User: The target is a carrier domain-containing protein from Myxococcota.

Target sequence: MDRTKLLVFFHAEASEIAERDLGHATEDTLIADLGLDSLSVLELVGSLERELALELPTEALDGVETIGQLFDVIEARAPHARAS

Starting nanobody, numbered sequentially along the chain: QVQLVESGGGSVQAGGSLRLSCAASGSISSFKNMGWFRQAPGKEREGVAALSVILELTYYADSVKGRFTVSLDNAKNTVYLQMNSLKPEDTALYYCAAARGSSREVLDPEAYGYWGQGTQVTVSA

The two are predicted to dock like this:
Amino acid sequence: MDRTKLLVFFHAEASEIAERDLGHATEDTLIADLGLDSLSVLELVGSLERELALELPTEALDGVETIGQLFDVIEARAPHARAS
Amino acid sequence: QVQLVESGGGSVQAGGSLRLSCAASGSISSFKNMGWFRQAPGKEREGVAALSVILELTYYADSVKGRFTVSLDNAKNTVYLQMNSLKPEDTALYYCAAARGSSREVLDPEAYGYWGQGTQVTVSA
Repeated sequence: MDRTKLLVFFHAEASEIAERDLGHATEDTLIADLGLDSLSVLELVGSLERELALELPTEALDGVETIGQLFDVIEARAPHARAS
Repeated sequence: QVQLVESGGGSVQAGGSLRLSCAASGSISSFKNMGWFRQAPGKEREGVAALSVILELTYYADSVKGRFTVSLDNAKNTVYLQMNSLKPEDTALYYCAAARGSSREVLDPEAYGYWGQGTQVTVSA
């Protein structure tokens, strides 16, 4: 999993859903600090599930606070390892 | 309006190789997914290979895994399909397609809204 590309995708989707440029974000950024409401967060998770072809049920996201922690969960569940 | 133009089709003997190209008239970064589909006479259009434009993750139909490779060149707004070890069963009209939205079913033609006109690939025994 290329986490740099994953961050680019995350930021683009979050900005599109929020309808604003979210500015600079890193893996250390708290997801709650992005200013997304609960529905927007669910929409973002859904977009990730579709793009990565994986499941991110609510219990798998227990304890996830930062973007990097989300990516840890994604890597543990990803069926693909190849890109480019 | 973005247009997709395929090229590189032709006739080849079984075991041969071809490289298809799909040039987009605009930036491919506006798409989430791009892919290659094929349709043989009397058959339904089927997904062959696809990629996530941003993530560059690749997906293949079981029938082509290990033989075909999809790739992209963002600078040229072009997606490629390298087809090796070609079989007569690969004979079909090959289409390039693009989608602006993410889909769990990246090899499903219904997930794609932008289509090229197709390029013929014919593999003789």

Advisor: Every structure and binding verdict here is a prediction from a modeled interface, not a measurement.

User: I'm planning to introduce K32R and N33R into the binder's CDR1. What happens to binding?

Advisor: Predicted binding increases. Arg32 keeps the salt bridge to target Glu13, trading contacts with target Phe9 and Glu16 for a hydrogen bond to the target's Ala12 backbone. Asn33 only grazes target Glu51, whereas Arg33 packs against it and forms a salt bridge. That pairing may outweigh the nearby positive charge of target Arg50 and some lost CDR3 contacts. This variant becomes the parent sequence.

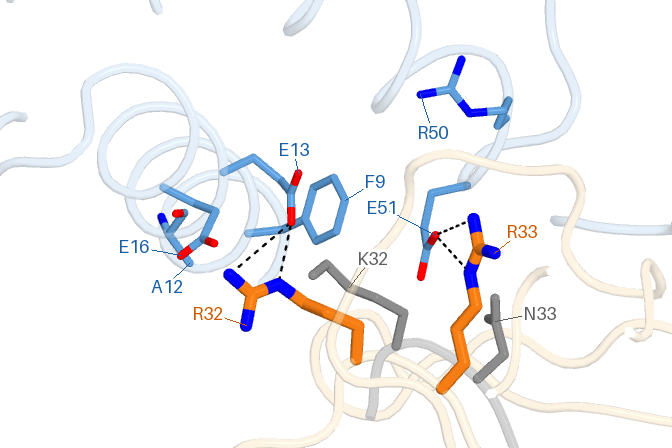
K32R and N33R near target Ala12, Glu13, Arg50 and Glu51, with old side chains gray, new ones orange and target residues blue. Dashes in these pictures mark polar contacts in a single prediction; some don't hold up in repeat predictions, and the text doesn't count them.

User: What verdict would you give Y59L, S103L and R104G?

Advisor: Strongly unfavourable; predicted binding drops sharply. In the parent sequence, Tyr59 and Ser103 hydrogen-bond to target Glu51 and Arg50, respectively, while Arg104 makes little contact. The variant has no reliable docked structure, so a cost from losing the aromatic ring or loosening CDR3 with glycine is conjecture.

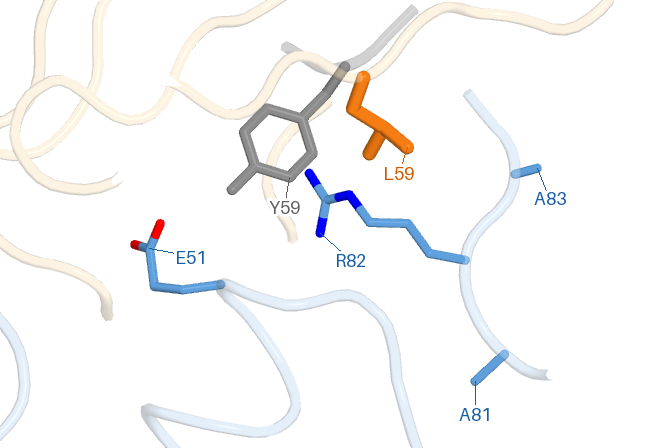
Y59L beside target Glu51, Ala81, Arg82 and Ala83.

User: What are R32K and R104W likely to do to binding?

Advisor: Likely diminish it, the prediction says. Arg32 pairs with target Glu13, and Arg104 only brushes target Arg50. Lysine retains the charge and tryptophan adds bulk, but the variant's placement is too uncertain to explain the decline.

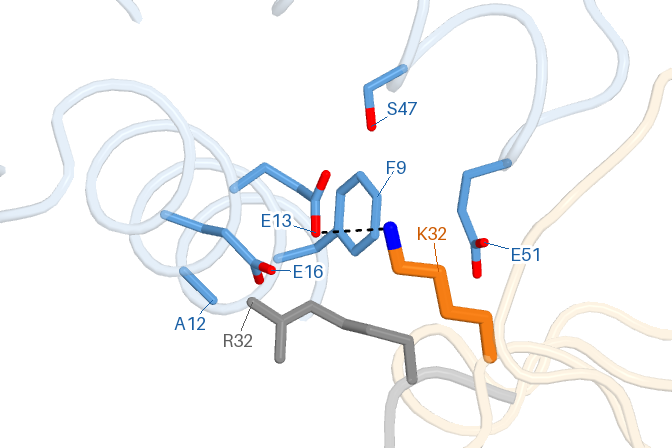
R32K near target Phe9, Ala12, Glu13 and Glu16.

User: Suppose I introduce L57I and Y59L in CDR2. What happens?

Advisor: Predicted binding decreases. Leu57 rests against target Ala81, while Ile57 makes only glancing contacts. Leu59 loses the tyrosine's packing and hydrogen bond at target Glu51, plausibly because it is shorter and has no hydroxyl.

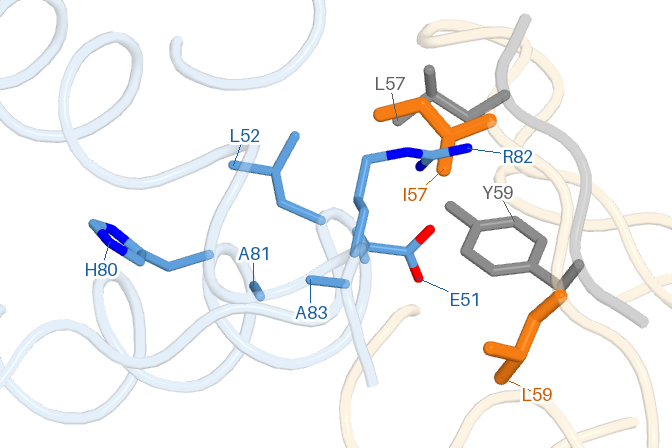
L57I and Y59L near target Glu51, Leu52, Ala81 and Arg82.

User: How would you judge I54A, Y59W and A111S?

Advisor: Strongly favourable; predicted binding rises greatly. The binder shifts, and Trp59 exchanges the tyrosine's contacts at target Glu51 for packing on target Leu52 and Ala53, a nonpolar patch that should suit its broad ring. Ala54 still touches target Phe9 but gives up target Val8, and position 111 stays off the interface.

Meanwhile, Leu57 reaches target Met1. Arg33 loses both its salt bridge and its repulsion, instead hydrogen-bonding to the backbone of target Arg50 and Glu51. No single substitution can take the credit, and all three enter the parent sequence.

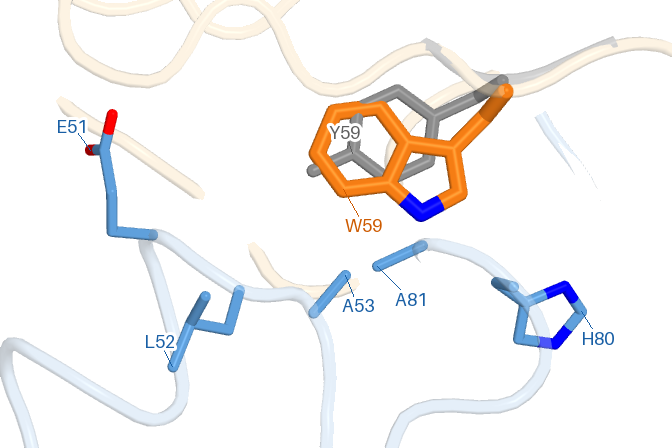
Y59W near target Glu51, Leu52 and Ala53, with the old binder laid onto the new pose.

User: What are A54M, E56G and W59Y likely to do?

Advisor: Diminish binding greatly, by prediction. Met54 touches target Phe9 as alanine does, but Gly56 cannot keep the glutamate's salt bridge to target Lys5. Tyr59 retains target Ala53 and replaces packing on target Leu52 with a bond to its backbone, while Leu57 leaves target Met1. Lost charge pairing and nonpolar contact probably both matter.

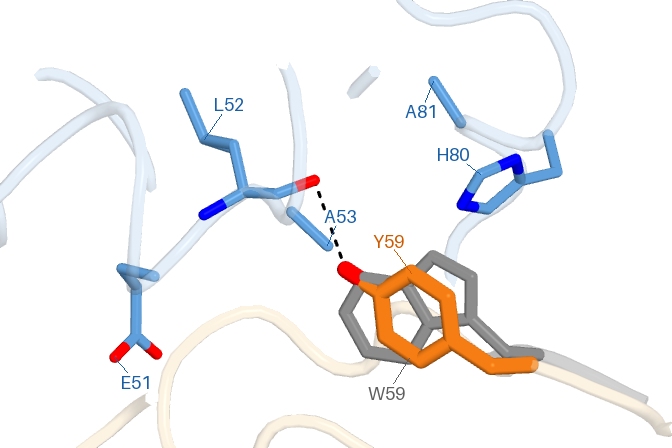
W59Y beside target Glu51, Leu52 and Ala53.

User: I'm planning R32N, T58Q and W59R. What happens to binding?

Advisor: It is predicted to decrease sharply, and no dependable pose emerges. Thr58 only skims target His80, so the likelier costs are removing the charge facing target Glu13 and putting a charge where Trp59 covers target Leu52 and Ala53.

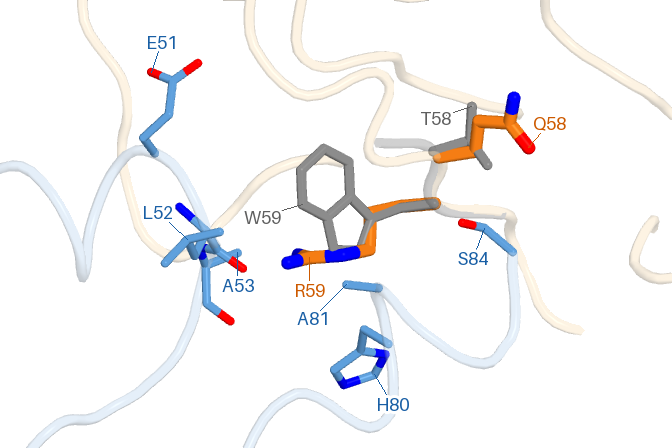
W59R and T58Q near target Leu52, Ala53 and His80, with the variant laid onto the parent's pose.

User: What's your verdict on L55W and E56F?

Advisor: Very unfavourable; computed binding falls steeply. Leu55 nestles among target Lys5, Leu6, Phe9, Glu51 and Leu52, and Glu56 pairs with that lysine. The variant cannot be placed with confidence, but tryptophan may crowd the site, and phenylalanine cannot form a salt bridge.

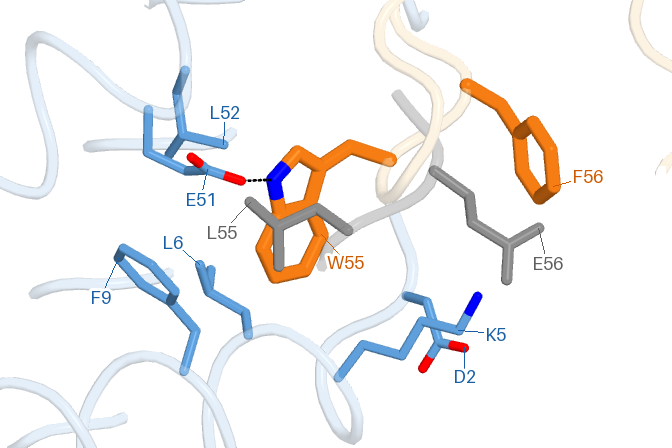
L55W and E56F among target Lys5, Leu6, Phe9 and Leu52.

User: What should I expect from R33K and S52R?

Advisor: Much weaker predicted binding. Arg33 bonds to the backbone of target Arg50 and Glu51, and Ser52 bonds to the same glutamate. Lysine offers fewer hydrogen-bonding options, and arginine may not fit in the serine's space, though there is no trustworthy structure to confirm either idea.

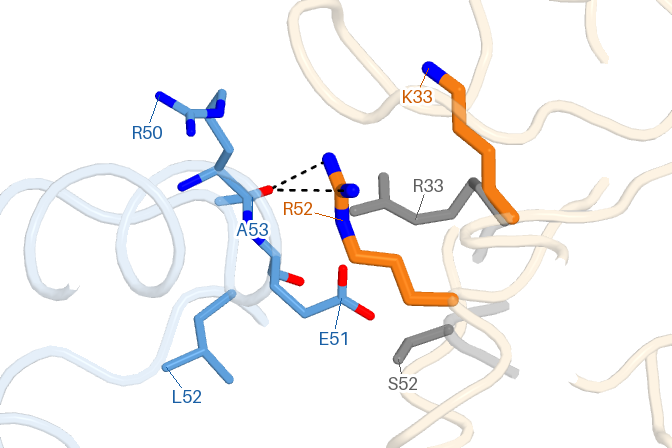
S52R and R33K near target Arg50, Glu51 and Leu52.

User: What happens if I introduce R33D, W59L and R104H?

Advisor: Predicted binding decreases greatly, leaving the pose unresolved. In the current parent sequence, Arg104 lies along target Glu49, Arg50 and Ala53 and pairs with target Glu55. Mostly neutral histidine could lose that pairing, Asp33 cannot donate the arginine's hydrogen bonds, and Leu59 offers less packing surface than tryptophan.

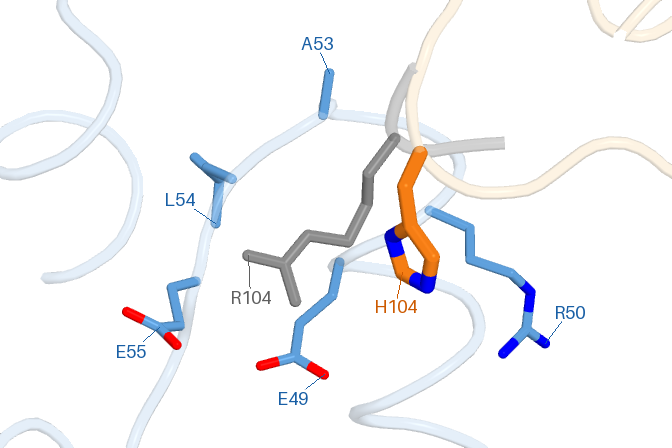
R104H near target Glu49, Arg50 and Glu55, with the variant laid onto the parent's pose.

User: What verdict would you give G101E, R104K and V106P in CDR3?

Advisor: Favourable; predicted binding goes up. Lys104 gives up the arginine's packing on target Ala53 but forms salt bridges with target Glu49 as well as Glu55. Pro106 settles against that alanine, which valine hardly reaches, and framework Lys65 gains contact with target Ala83. Position 101 has no stable contact before or after. Better charge pairing and packing may share the credit, and this variant becomes the parent sequence.

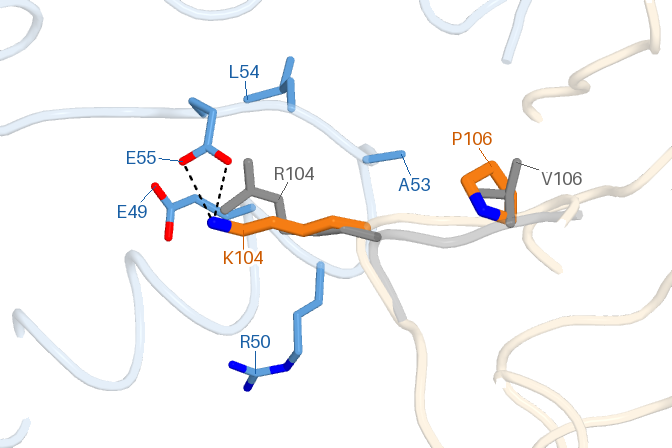
R104K and V106P beside target Glu49, Ala53 and Glu55.

User: What are T58D, S102Y and P106W likely to do?

Advisor: Likely diminish modeled binding by a wide margin. In this parent sequence, Thr58 bonds to the backbone of target Ala81 and Arg82, Ser102 bonds to target Glu51 while touching target Arg50, and Pro106 meets target Ala53. Large rings may overfill those CDR3 positions, but the variant's contacts remain uncertain.

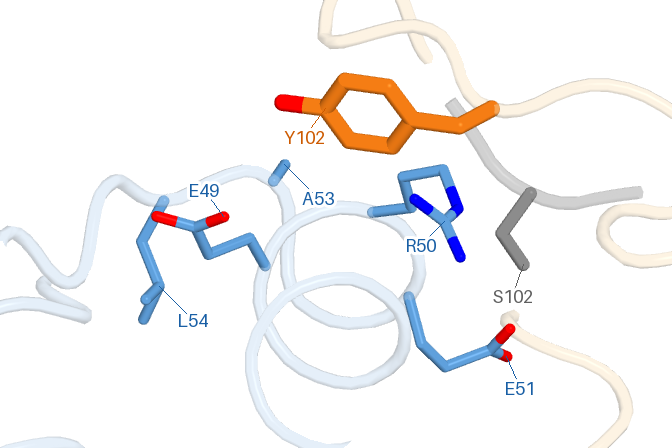
S102Y near target Glu49, Arg50 and Glu51.

User: I'm planning W59Y and K104L. What happens to binding?

Advisor: It decreases in the prediction. Tyr59 bonds to the backbone of target Leu52, but its packing shrinks from target Leu52, Ala53 and Ala83 to Ala53 alone. Leu104 touches target Glu49 and Ala53 yet has no charge for the salt bridges. Lys65 also leaves target Ala83. Either substitution could contribute.

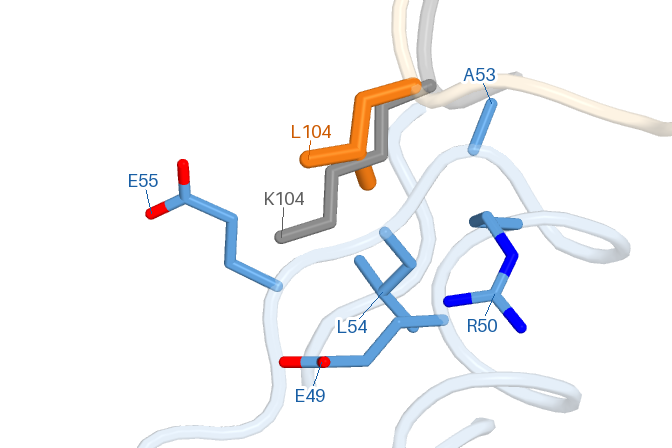
K104L beside target Glu49, Ala53 and Glu55.

User: How would you judge E56G, W59Y and K104R?

Advisor: Strongly unfavourable; expected binding goes far down. Arg104 preserves the salt bridges to target Glu49 and Glu55, but Gly56 loses the one to target Lys5. Tyr59 contacts target Glu51, Ala53 and His80 while releasing target Leu52 and Ala83, and Lys65 loses its contact too. This suggests the CDR2 substitutions cost the most.

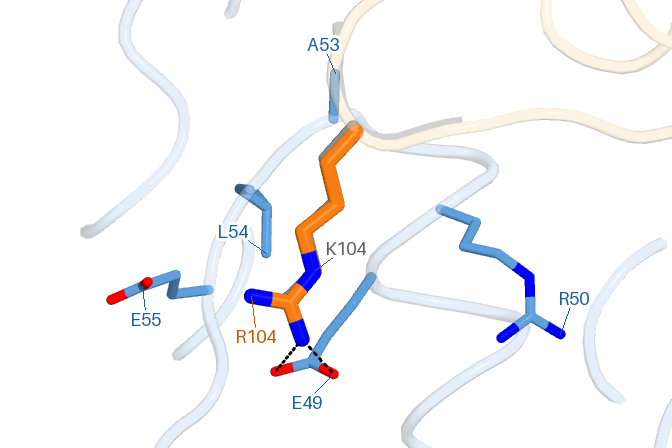
K104R beside target Glu49, Arg50 and Glu55.

User: What are L57S, W59N and K104I likely to do?

Advisor: Diminish predicted binding severely. Ser57 loses target Met1, Asn59 scarcely reaches the patch tryptophan covers, and Ile104 trades salt bridges for packing on target Ala53. Lys65 again leaves target Ala83. A new salt bridge from Arg32 to target Glu51 apparently cannot compensate.

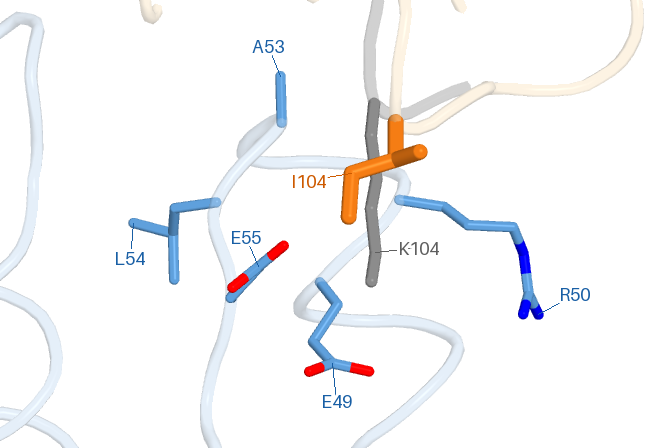
K104I near target Glu49, Ala53 and Glu55.

User: Suppose I introduce S52Y, L55D and S102D. What happens?

Advisor: Predicted binding decreases drastically, with no convincing placement on the target. Both serines hydrogen-bond to target Glu51, which Tyr52 might crowd and Asp102 might repel. Asp55 would also put a charge into the leucine's largely nonpolar site.

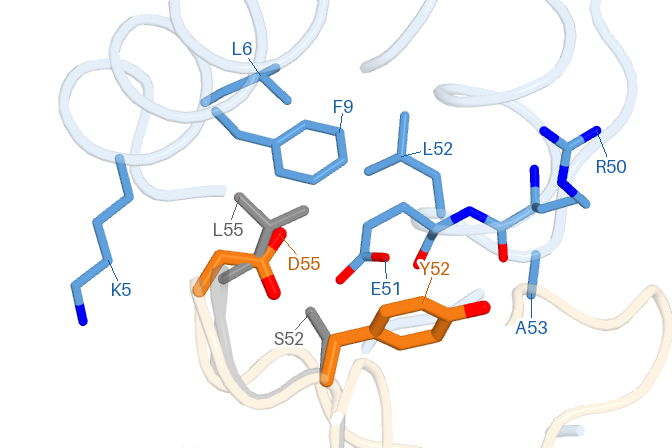
L55D and S52Y near target Leu6, Phe9, Glu51 and Leu52, with the variant laid onto the parent's pose.

User: What's your verdict on L55W and K104H?

Advisor: Very unfavourable; predicted binding falls sharply. Trp55 keeps the leucine's neighbours and adds a hydrogen bond to target Glu51, but the binder shifts, perhaps to accommodate the ring. Ala54 and Leu57 gain contacts, while Arg32, Ser52 and Glu56 lose their links to target Glu13, Glu51 and Lys5, respectively. His104 touches target Glu49 and Arg50 without the lysine's salt bridges.

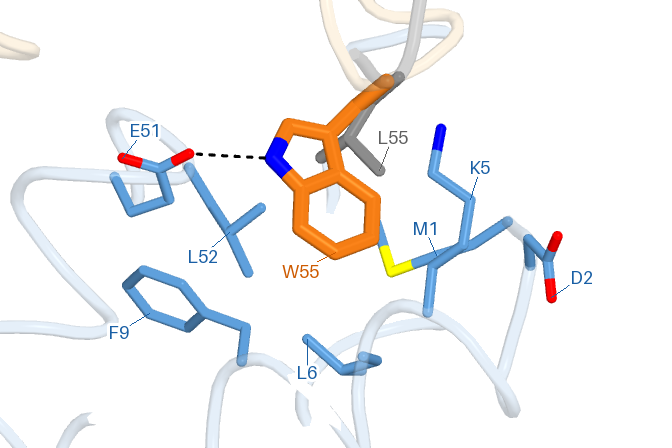
L55W among target Lys5, Leu6, Phe9, Glu51 and Leu52, with the old binder laid onto the new pose.

User: Which design comes out best overall?

Advisor: The one carrying K32R, N33R, I54A, Y59W, G101E, R104K, V106P and A111S. It is predicted to bind far better than the start, with a confidently modeled interface.

Its sequence: QVQLVESGGGSVQAGGSLRLSCAASGSISSFRRMGWFRQAPGKEREGVAALSVALELTWYADSVKGRFTVSLDNAKNTVYLQMNSLKPEDTALYYCAAARESSKEPLDPESYGYWGQGTQVTVSA

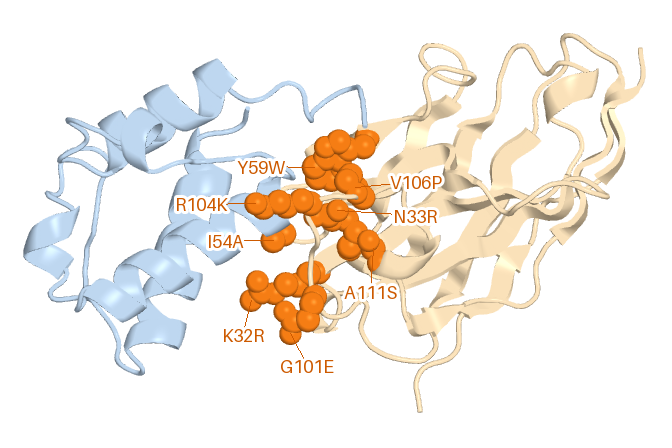
The final complex, with the target pale blue, the binder pale orange and side chains that differ from the start as orange spheres.

User: What does this target want from a binder?

Advisor: The predictions favor nonpolar packing from CDR2: Leu55 against target Leu6, Phe9 and Leu52, and the broad Trp59 ring over target Leu52, Ala53 and Ala83. Binder Ala54, Leu57 and, from CDR3, Pro106 extend that surface.

Around it, they favor complementary charges: Arg32 for target Glu13, Glu56 for target Lys5, and Lys104 for target Glu49 and Glu55. Binder Arg33 and Thr58 hydrogen-bond to the target's backbone, while small, polar Ser52 and Ser102 engage target Glu51.

They disfavor bulk at binder positions 52, 55 and 102, acids at 33, 55 and 102, smaller residues at 59, and loss of charge at 56 or 104. Because every variant combines substitutions, these individual preferences remain inferences.